The target is a 4Fe-4S dicluster domain-containing protein from Gemmiger.

Target sequence: MLANAPAHAYRGQCTYCGHCKPCVANLDISMINKFYDLATMQPEVPATVQSHYELLEKTASACIDCHACESRCPFGVKIAERMKKTAELFGC

Starting antibody Fv, with heavy and light chains each numbered sequentially: VH: QITLKESGPTLVKPTQTLTLTCTFSGFSLDTSRMGLSWIRQPPGKALEWLASIHRRGNKNYNPSLKSRLTVTKDTSKNQVVLTMTNMDPVDTATYYCARIERLYLDYWGQGTLVTVSS VL: DIQMTQSPSSLSTSVGDRVTITCRASQDIYNKLAWYQQKPGKAPKLLIYDATKLQSGVASRFSGSGSGTDFTFTISSLQPEDVATYFCQQHITFPWTFGQGTKLEIK

Structure prediction before any mutation:
């Protein structure tokens, strides 16, 4: 549903549309952004969110900071910066 | 002006550990989109990608060699170090370091030939 | 791992001729292909990235085309200084892999 939303309505917000694929490090950027958004809805990262995030085959710390994905994002998400923040938040 | 240079032993005996240093100038690995890769080329054969290390300290290794490789960096010295254990004569090759800018190996060192022989 | 296969393995042609080299990936790599030139005893030099984009400082006689699995490298008019081995490389995913190379010689 959100993948077809007008870009100006969601400027800077990940809609989990998947247009950022492919990633050289095989990150599932949509899923990682879902974990980040879910975790930041709380004052502290819930233990269940932390443990499920850690089960990802590739966590945000695998990002090589290439920015290639950002050219494909219709909503202007600063994905490389988001991956850094996610790695800091979850510790991986 | 961007330069990279490989240094280390040129002759290694079988079973020994190879340590190569890439010293670079004209850029910093603390810069966005930057990384450094090690690649080797056996005489007369294809290039083989070995490893990379990136701005954020994350590392990637060729899975066929992962147990033998370690890459580290010292950004204050503009150096990256490759360690490769249990050398064998089939590992005889020219070893290159190259800059990764985004996804591209855009500047390469001159390479260093490492011969593994008893 | 993504296997890269080049054709031909060697090629001998005349100055001024058009040269065509092909590279095939074992799976879809979109446009994430680079071409390198390696002269004897020298390190590789990046010529083309993202299948078609010319690296800064590279002569305009070099070009690339293709997407998906089939890619072509072209020298529009061969010059004596173009004697080298040429490689393709996929940069879509780790491990990065190279074609076996095409040795280009002048008759």
């Amino acid at each position: 549903m959100l993948a077809n939303a007008p870009a100006h309505a969601y400027r800077g917000q990940c809609t989990y549309c998947g247009h950022c694929k492919p990633c050289v490090a095989n990150l599932d950027i949509s899923m990682i952004n879902k974990f980040y958004d879910l975790a930041t809805m709380q004052p502290e990262v819930p233990a269940t969110v932390q443990s499920h995030y850690e089960l990802l085959e590739k966590t945000a710390s695998a990002c090589i900071d290439c920015h290639a994905c950002e050219s494909r994002c219709p909503f202007g998400v600063k994905i490389a910066e988001r991956m850094k923040k996610t790695a800091e938040l979850f510790g991986c | 002006q961007i330069t990279l240079k490989e240094s280390g032993p040129t002759l290694v005996k079988p079973t020994q550990t190879l340590t190569l240093t890439c010293t670079f100038s004209g850029f910093s690995l603390d810069t966005s989109r930057m990384g450094l890769s090690w690649i080797r080329q056996p005489p007369g054969k294809a290039l083989e990608w070995l490893a990379s290390i990136h701005r954020r300290g994350n590392k990637n290794y060729n899975p066929s060699l992962k147990s033998r490789l370690t890459v580290t960096k010292d950004t204050s010295k503009n150096q990256v170090v490759l360690t490769m254990t249990n050398m064998d004569p089939v590992d005889t090759a020219t070893y290159y370091c190259a800059r990764i800018e985004r996804l591209y190996l855009d500047y390469w060192g001159q390479g260093t030939l490492v011969t593994v022989s008893s | 791992d993504i296997q890269m296969t080049q054709s031909p393995s060697s090629l001998s042609t005349s100055v001024g001729d058009r040269v065509t080299i092909t590279c095939r990936a074992s799976q879809d790599i979109y446009n994430k292909l680079a071409w390198y030139q390696q002269k004897p005893g020298k390190a590789p030099k990046l010529l083309i990235y993202d299948a078609t984009k010319l690296q800064s400082g590279v002569a305009s006689r070099f070009s690339g085309s293709g997407s998906g699995t089939d890619f072509t490298f072209t020298i529009s008019s061969l010059q004596p200084e173009d004697v080298a081995t040429y490689f393709c490389q996929q940069h879509i995913t780790f491990p990065w892999t190279f074609g076996q190379g095409t040795k280009l010689e002048i008759k």

Every structure and binding effect described here is a computational prediction, not a measurement.

For the first candidate, heavy R56Y, the model predicts impaired binding. In CDR-H2, heavy Arg56 forms a salt bridge with target Asp65, rests against Lys84 and hydrogen-bonds to the backbone of Ala80. The variant cannot be placed reliably on the target, plausibly because a neutral ring cannot replace arginine's charge and reach. The starting design remains the template.

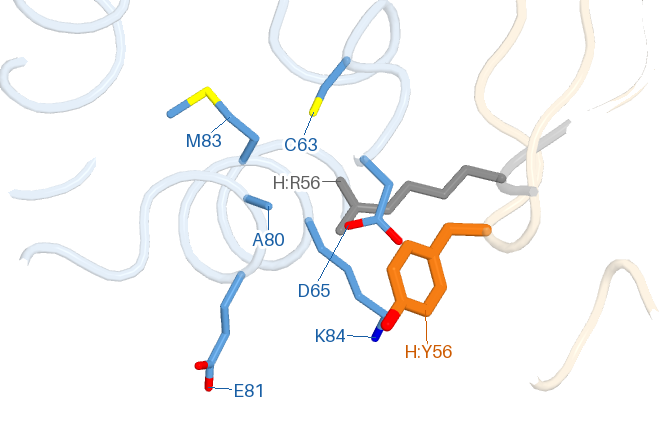
Heavy R56Y, with the old side chain in gray, the new one in orange, and target residues including Asp65, Ala80 and Lys84 in blue. Dashes in these pictures mark polar contacts in a single prediction; the discussion ignores those that don't recur across predictions.

Next is heavy R33Y, predicted to be an equivalent binder. Tyrosine at this CDR-H1 position keeps the backbone hydrogen bonds to target Asp65 and the contact with Cys66, losing only His67. Main-chain bonds need no particular side chain, which may explain the tolerance. The template is unchanged.

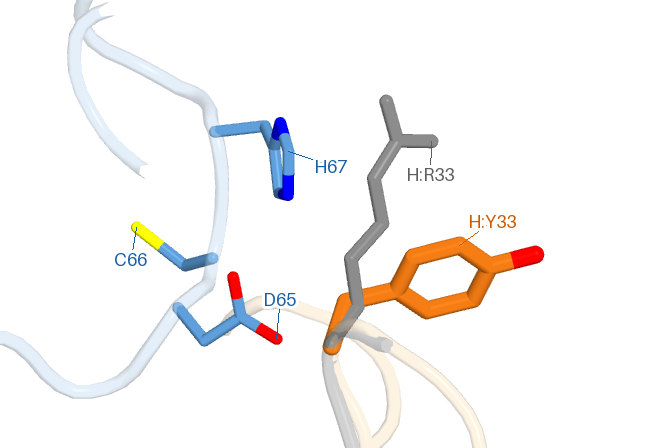
Heavy R33Y beside target Asp65, Cys66 and His67.

If heavy S32F/N60R is made, the antibody is expected to bind worse. In the template, heavy Ser32 hydrogen-bonds to target Asp65 and His67, while heavy Asn60 grazes target Ile64. Both replacements add bulk, but without a dependable structure neither can be singled out. The pair is dropped.

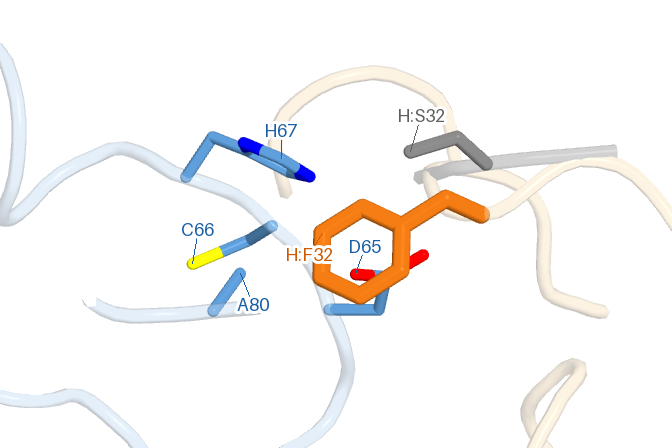
Heavy S32F laid onto the template's pose, near target Asp65, Cys66, His67 and Ala80.

In the predictions, light I92W/T93R appears to compromise binding severely. These CDR-L3 positions meet one target loop: light Ile92 lies against target Pro22, and light Thr93 hydrogen-bonds to the backbone of target Val24. Two large side chains may crowd that loop, though the variant's placement is too uncertain to tell. Neither is kept.

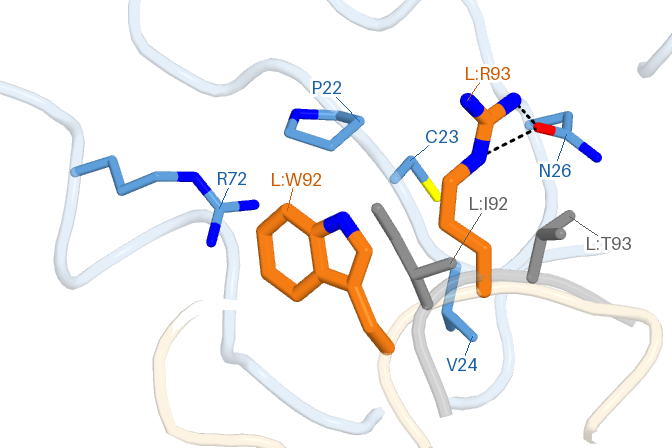
Light I92W/T93R with target Pro22, Val24, Asn26 and Arg72.

Our model suggests that heavy S32Q/R33K has little effect on recognition of the target. The glutamine gives up the hydrogen bond to target Asp65 but still bonds to His67 and now leans on it. The lysine, long and positive like arginine, preserves the old contacts. The template stands.

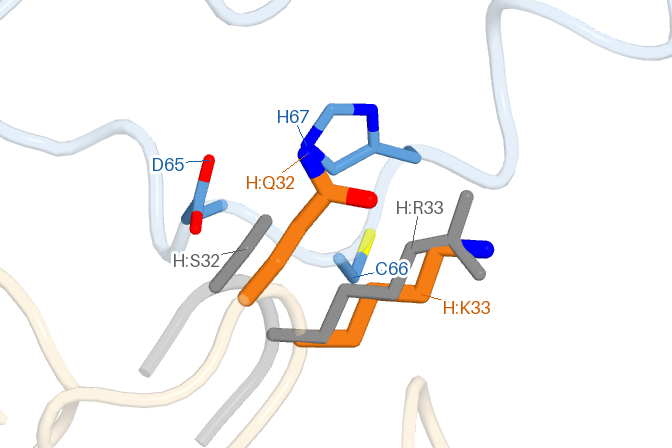
Heavy S32Q/R33K beside target Asp65, Cys66 and His67.

For light T93I, the computed result is improved binding. Threonine's hydrogen bond to the backbone of target Val24 gives way to isoleucine packing against target Asn26. A hydroxyl must shed water to bond across an interface, so a nonpolar side chain with similar branching may be the better trade here. This candidate becomes the template.

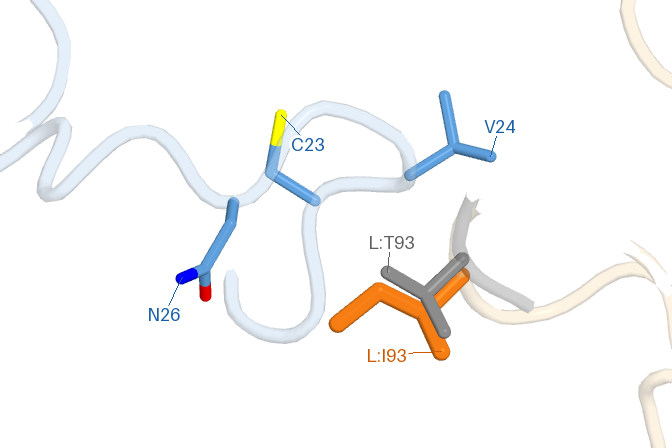
Light T93I with target Cys23, Val24 and Asn26.

The heavy R102M variant is predicted to be an impaired binder. In CDR-H3, arginine only brushes target Ile64 and Cys66, and methionine only Cys66. Elsewhere, however, heavy Arg33 loses its packing against target Cys66, and heavy Arg56 its salt bridge to target Asp65. The cost therefore seems indirect, and arginine stays.

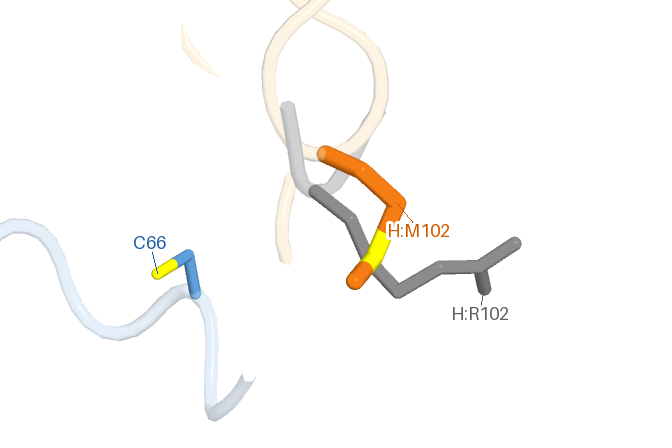
Heavy R102M near target Cys66.

If heavy R55S/light F94V is made, the antibody is expected to bind far worse. Heavy Arg55 forms a salt bridge with target Asp65. Light Phe94 pairs its backbone with that of target Val24 and covers both Val24 and Ile64. The candidate removes a charge and an aromatic ring together and yields no trustworthy pose, so it cannot separate their effects. It is set aside.

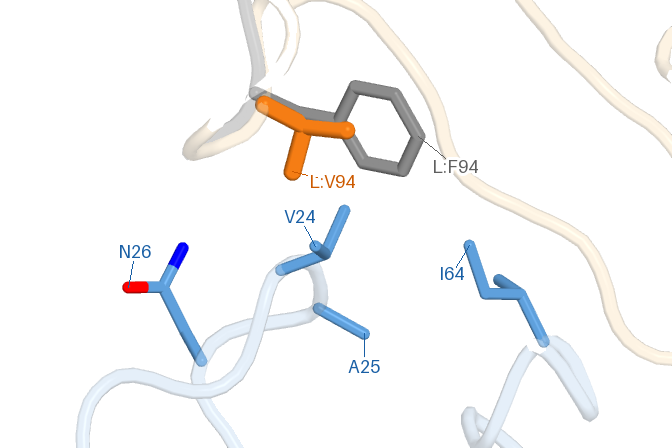
Light F94V with target Val24, Ala25, Asn26 and Ile64.

As modelled, heavy R56S/light Y30L appears to weaken binding. Serine has neither the charge to pair with target Asp65 nor arginine's reach toward Ala80 and Lys84, and leucine replaces a CDR-L1 ring resting on target Pro22. The new contacts are uncertain, but the result agrees with heavy R56Y in suggesting that this arginine matters. The template keeps both residues.

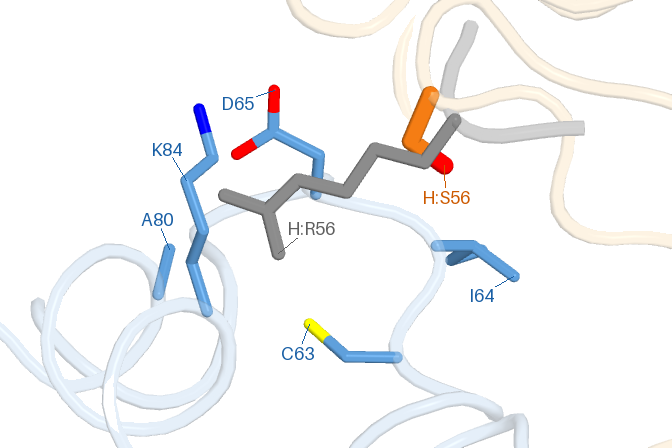
Heavy R56S among target Ile64, Asp65, Ala80 and Lys84.

Our model suggests that heavy R55S/light Y30Q enhances recognition of the target. The serine trades a salt bridge for a glancing contact with target Asp65, while the glutamine takes over tyrosine's place against target Pro22. These contacts do not explain the gain, and neither change can claim it alone. Heavy Arg55 does look dispensable, which makes light F94V the likelier cause of the earlier large loss. Both changes enter the template.

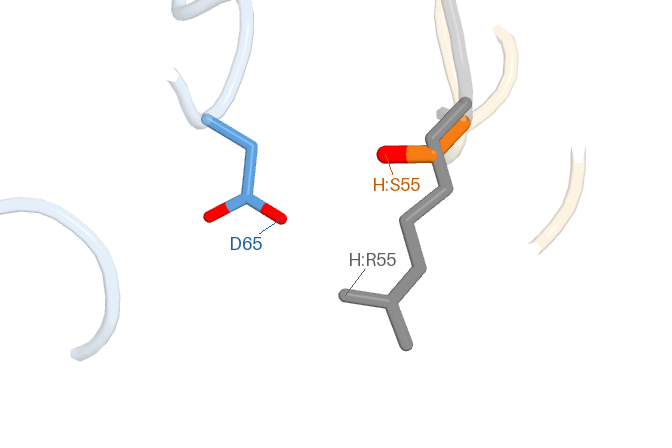
Heavy R55S beside target Asp65.

For heavy S32Y, the model predicts impaired binding. Tyrosine lies against target His67 but gives up serine's hydrogen bonds to Asp65 and His67. Neighbouring heavy Arg33 also loses its backbone pairing with target Asp65, suggesting that the ring shifts the CDR-H1 loop. Serine is retained.

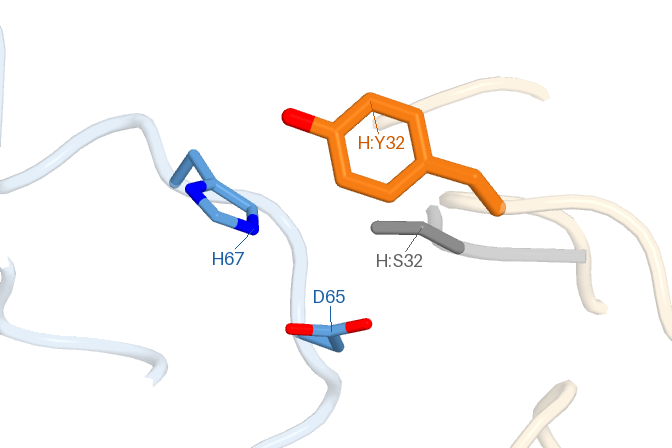
Heavy S32Y with target Asp65 and His67.

Next is heavy S32R/L103W, predicted to be a much poorer binder. The arginine keeps a hydrogen bond to target His67 but not to Asp65. In CDR-H3, leucine spans target Val24 and Cys66, whereas tryptophan meets Cys66 and Ala68. The large ring may fit badly between the two target loops, although either change could be responsible. Both are discarded.

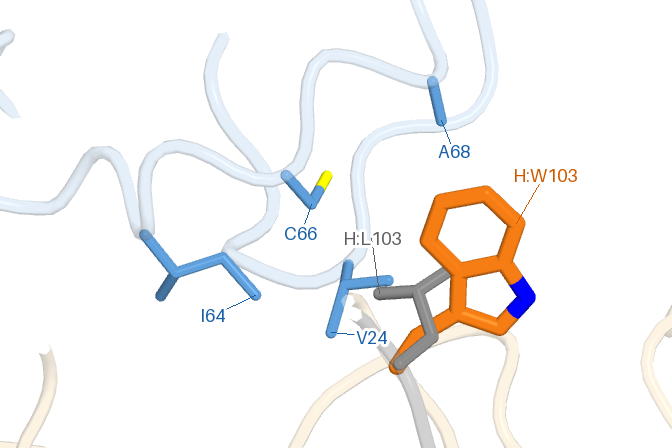
Heavy L103W among target Val24, Ile64, Cys66 and Ala68.

If heavy L103T is made, the antibody is expected to bind about equally well. Threonine still touches target Val24 and Cys66, so a smaller branched side chain seems sufficient. Light Gln30 loses its packing against target Pro22 at no evident cost. The template keeps leucine.

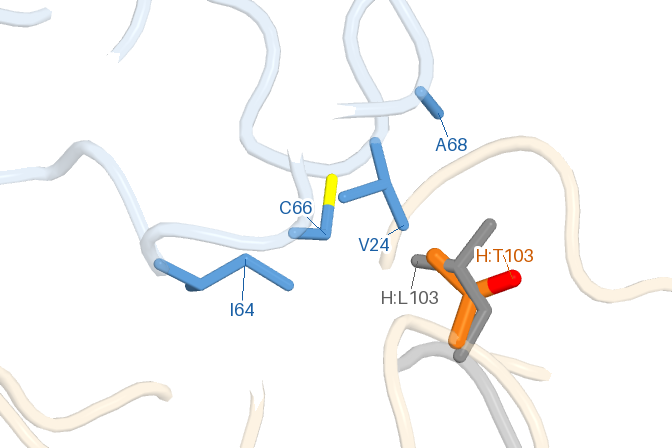
Heavy L103T among target Val24, Ile64, Cys66 and Ala68.

In the predictions, heavy R33M/L103T appears to be neutral. Methionine keeps the backbone pairing with target Asp65 and the contact with His67, adding a backbone hydrogen bond to Asp65 while leaving Cys66. Threonine again stands in for leucine, and heavy Asn58 gains contact with target Ile64. A positive charge at heavy position 33 thus seems unnecessary. The template is unchanged.

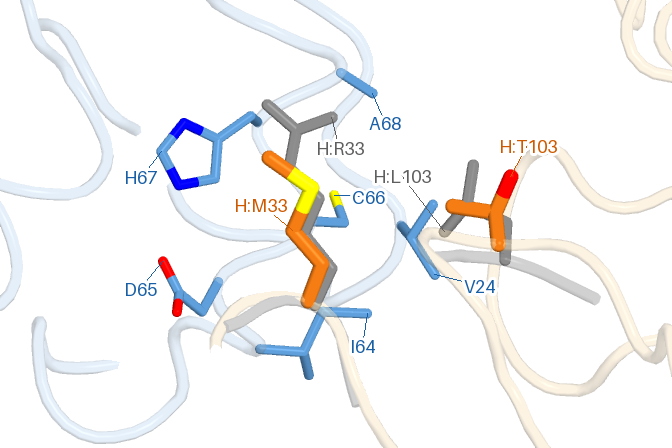
Heavy R33M/L103T with target Val24, Asp65, Cys66 and His67.

Our model suggests that light K32N enhances recognition of the target. Neither residue at this CDR-L1 position makes a lasting target contact. In the starting design the lysine lies near target Arg72, so relief of charge repulsion is one possible reason. Elsewhere, heavy Asn58 gains packing against target Ile64, and light Phe94 loses it against target Ala25. The change joins the template.

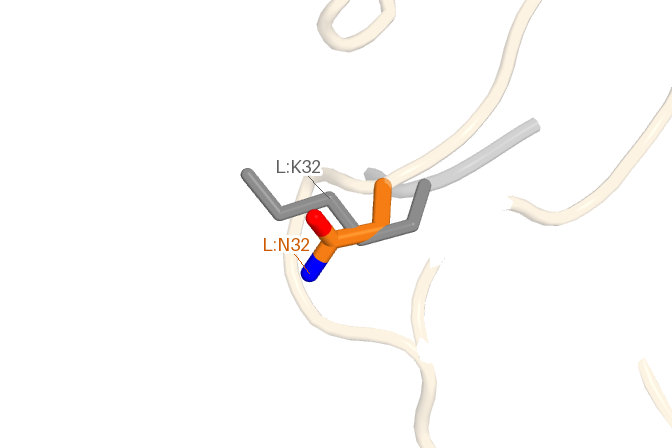
Light K32N, with no target residue close enough to draw.

The heavy R33G/N60F variant is predicted to be an improved binder. Glycine gives up arginine's backbone pairing with target Asp65 and its packing against Cys66 and His67. In CDR-H2, where asparagine only grazes target Ile64, phenylalanine settles onto Ala25, Ala62 and Ile64. Heavy Arg102 now presses on target Cys66, while heavy Asn58 leaves target Ile64. Burying the nonpolar patch plausibly outweighs the losses, though neither change is tested alone. Both are carried forward.

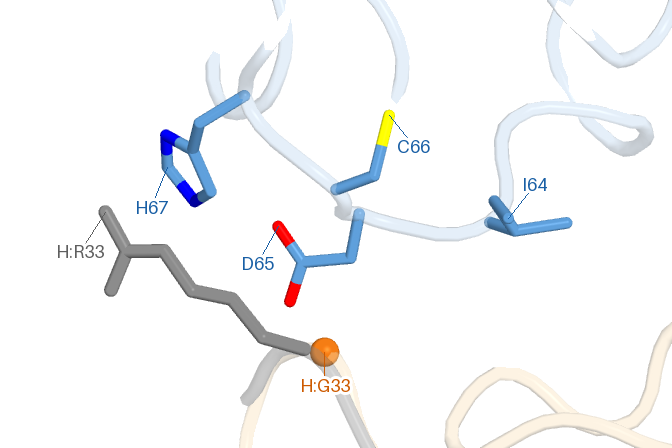
Heavy R33G beside target Ile64, Asp65, Cys66 and His67.

If heavy S32G/light Q30V is made, predicted binding stays about the same. The glycine loses serine's hydrogen bond to target Asp65, and the valine does not maintain glutamine's contact with target Pro22. Heavy Gly33 gains a backbone hydrogen bond to target Asp65, which may compensate. The template stands.

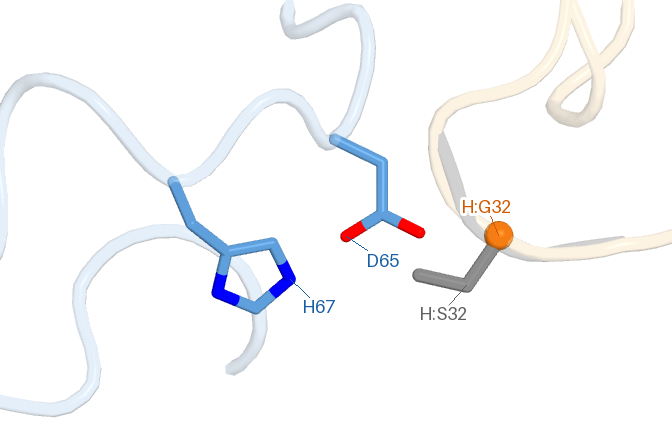
Heavy S32G with target Asp65 and His67.

The best design of the series carries heavy R33G/R55S/N60F and light Y30Q/K32N/T93I. It is predicted to bind far better than the start, and its interface is modelled with confidence.

Final sequence: VH: QITLKESGPTLVKPTQTLTLTCTFSGFSLDTSGMGLSWIRQPPGKALEWLASIHSRGNKFYNPSLKSRLTVTKDTSKNQVVLTMTNMDPVDTATYYCARIERLYLDYWGQGTLVTVSS VL: DIQMTQSPSSLSTSVGDRVTITCRASQDIQNNLAWYQQKPGKAPKLLIYDATKLQSGVASRFSGSGSGTDFTFTISSLQPEDVATYFCQQHIIFPWTFGQGTKLEIK

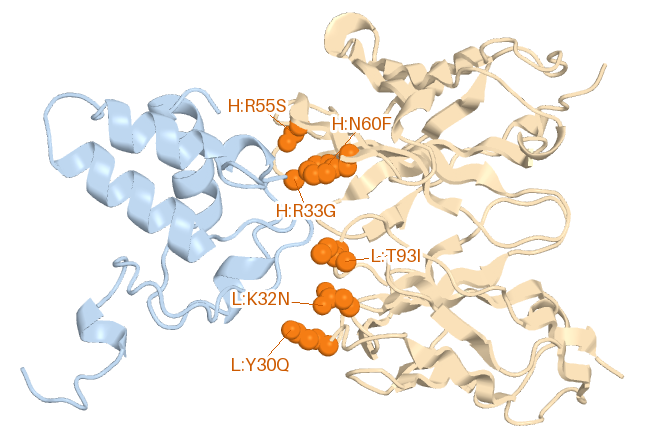
The final complex, with the target in pale blue, the binder in pale orange and side chains that differ from the start as orange spheres.

The predictions favor a binder that covers the nonpolar surface of two target loops, Pro22 to Asn26 and Cys63 to His67. Rings at light Phe94, light Trp96, heavy His54 and heavy Phe60 cover the patch around target Val24 and Ile64. Light Ile92 and Ile93 add aliphatic packing against target Pro22 and Asn26, and a modest branched residue, leucine or threonine, suits heavy position 103.

Among polar residues, the predictions favor keeping heavy Arg56 as the charged partner of target Asp65, along with heavy Arg102, which seems to support neighbouring contacts. Heavy Asn58 supplies hydrogen bonds to the target backbone from Ser61 to Cys63. Heavy positions 33 and 55 need no positive charge, and light position 32 does better with neutral asparagine than with lysine.

The predictions argue against replacing heavy Arg56 or placing an aromatic ring at heavy position 32. Less certainly, since the evidence comes from paired changes, they also disfavor shrinking light Phe94 and putting very large side chains at light positions 92 and 93 or heavy position 103.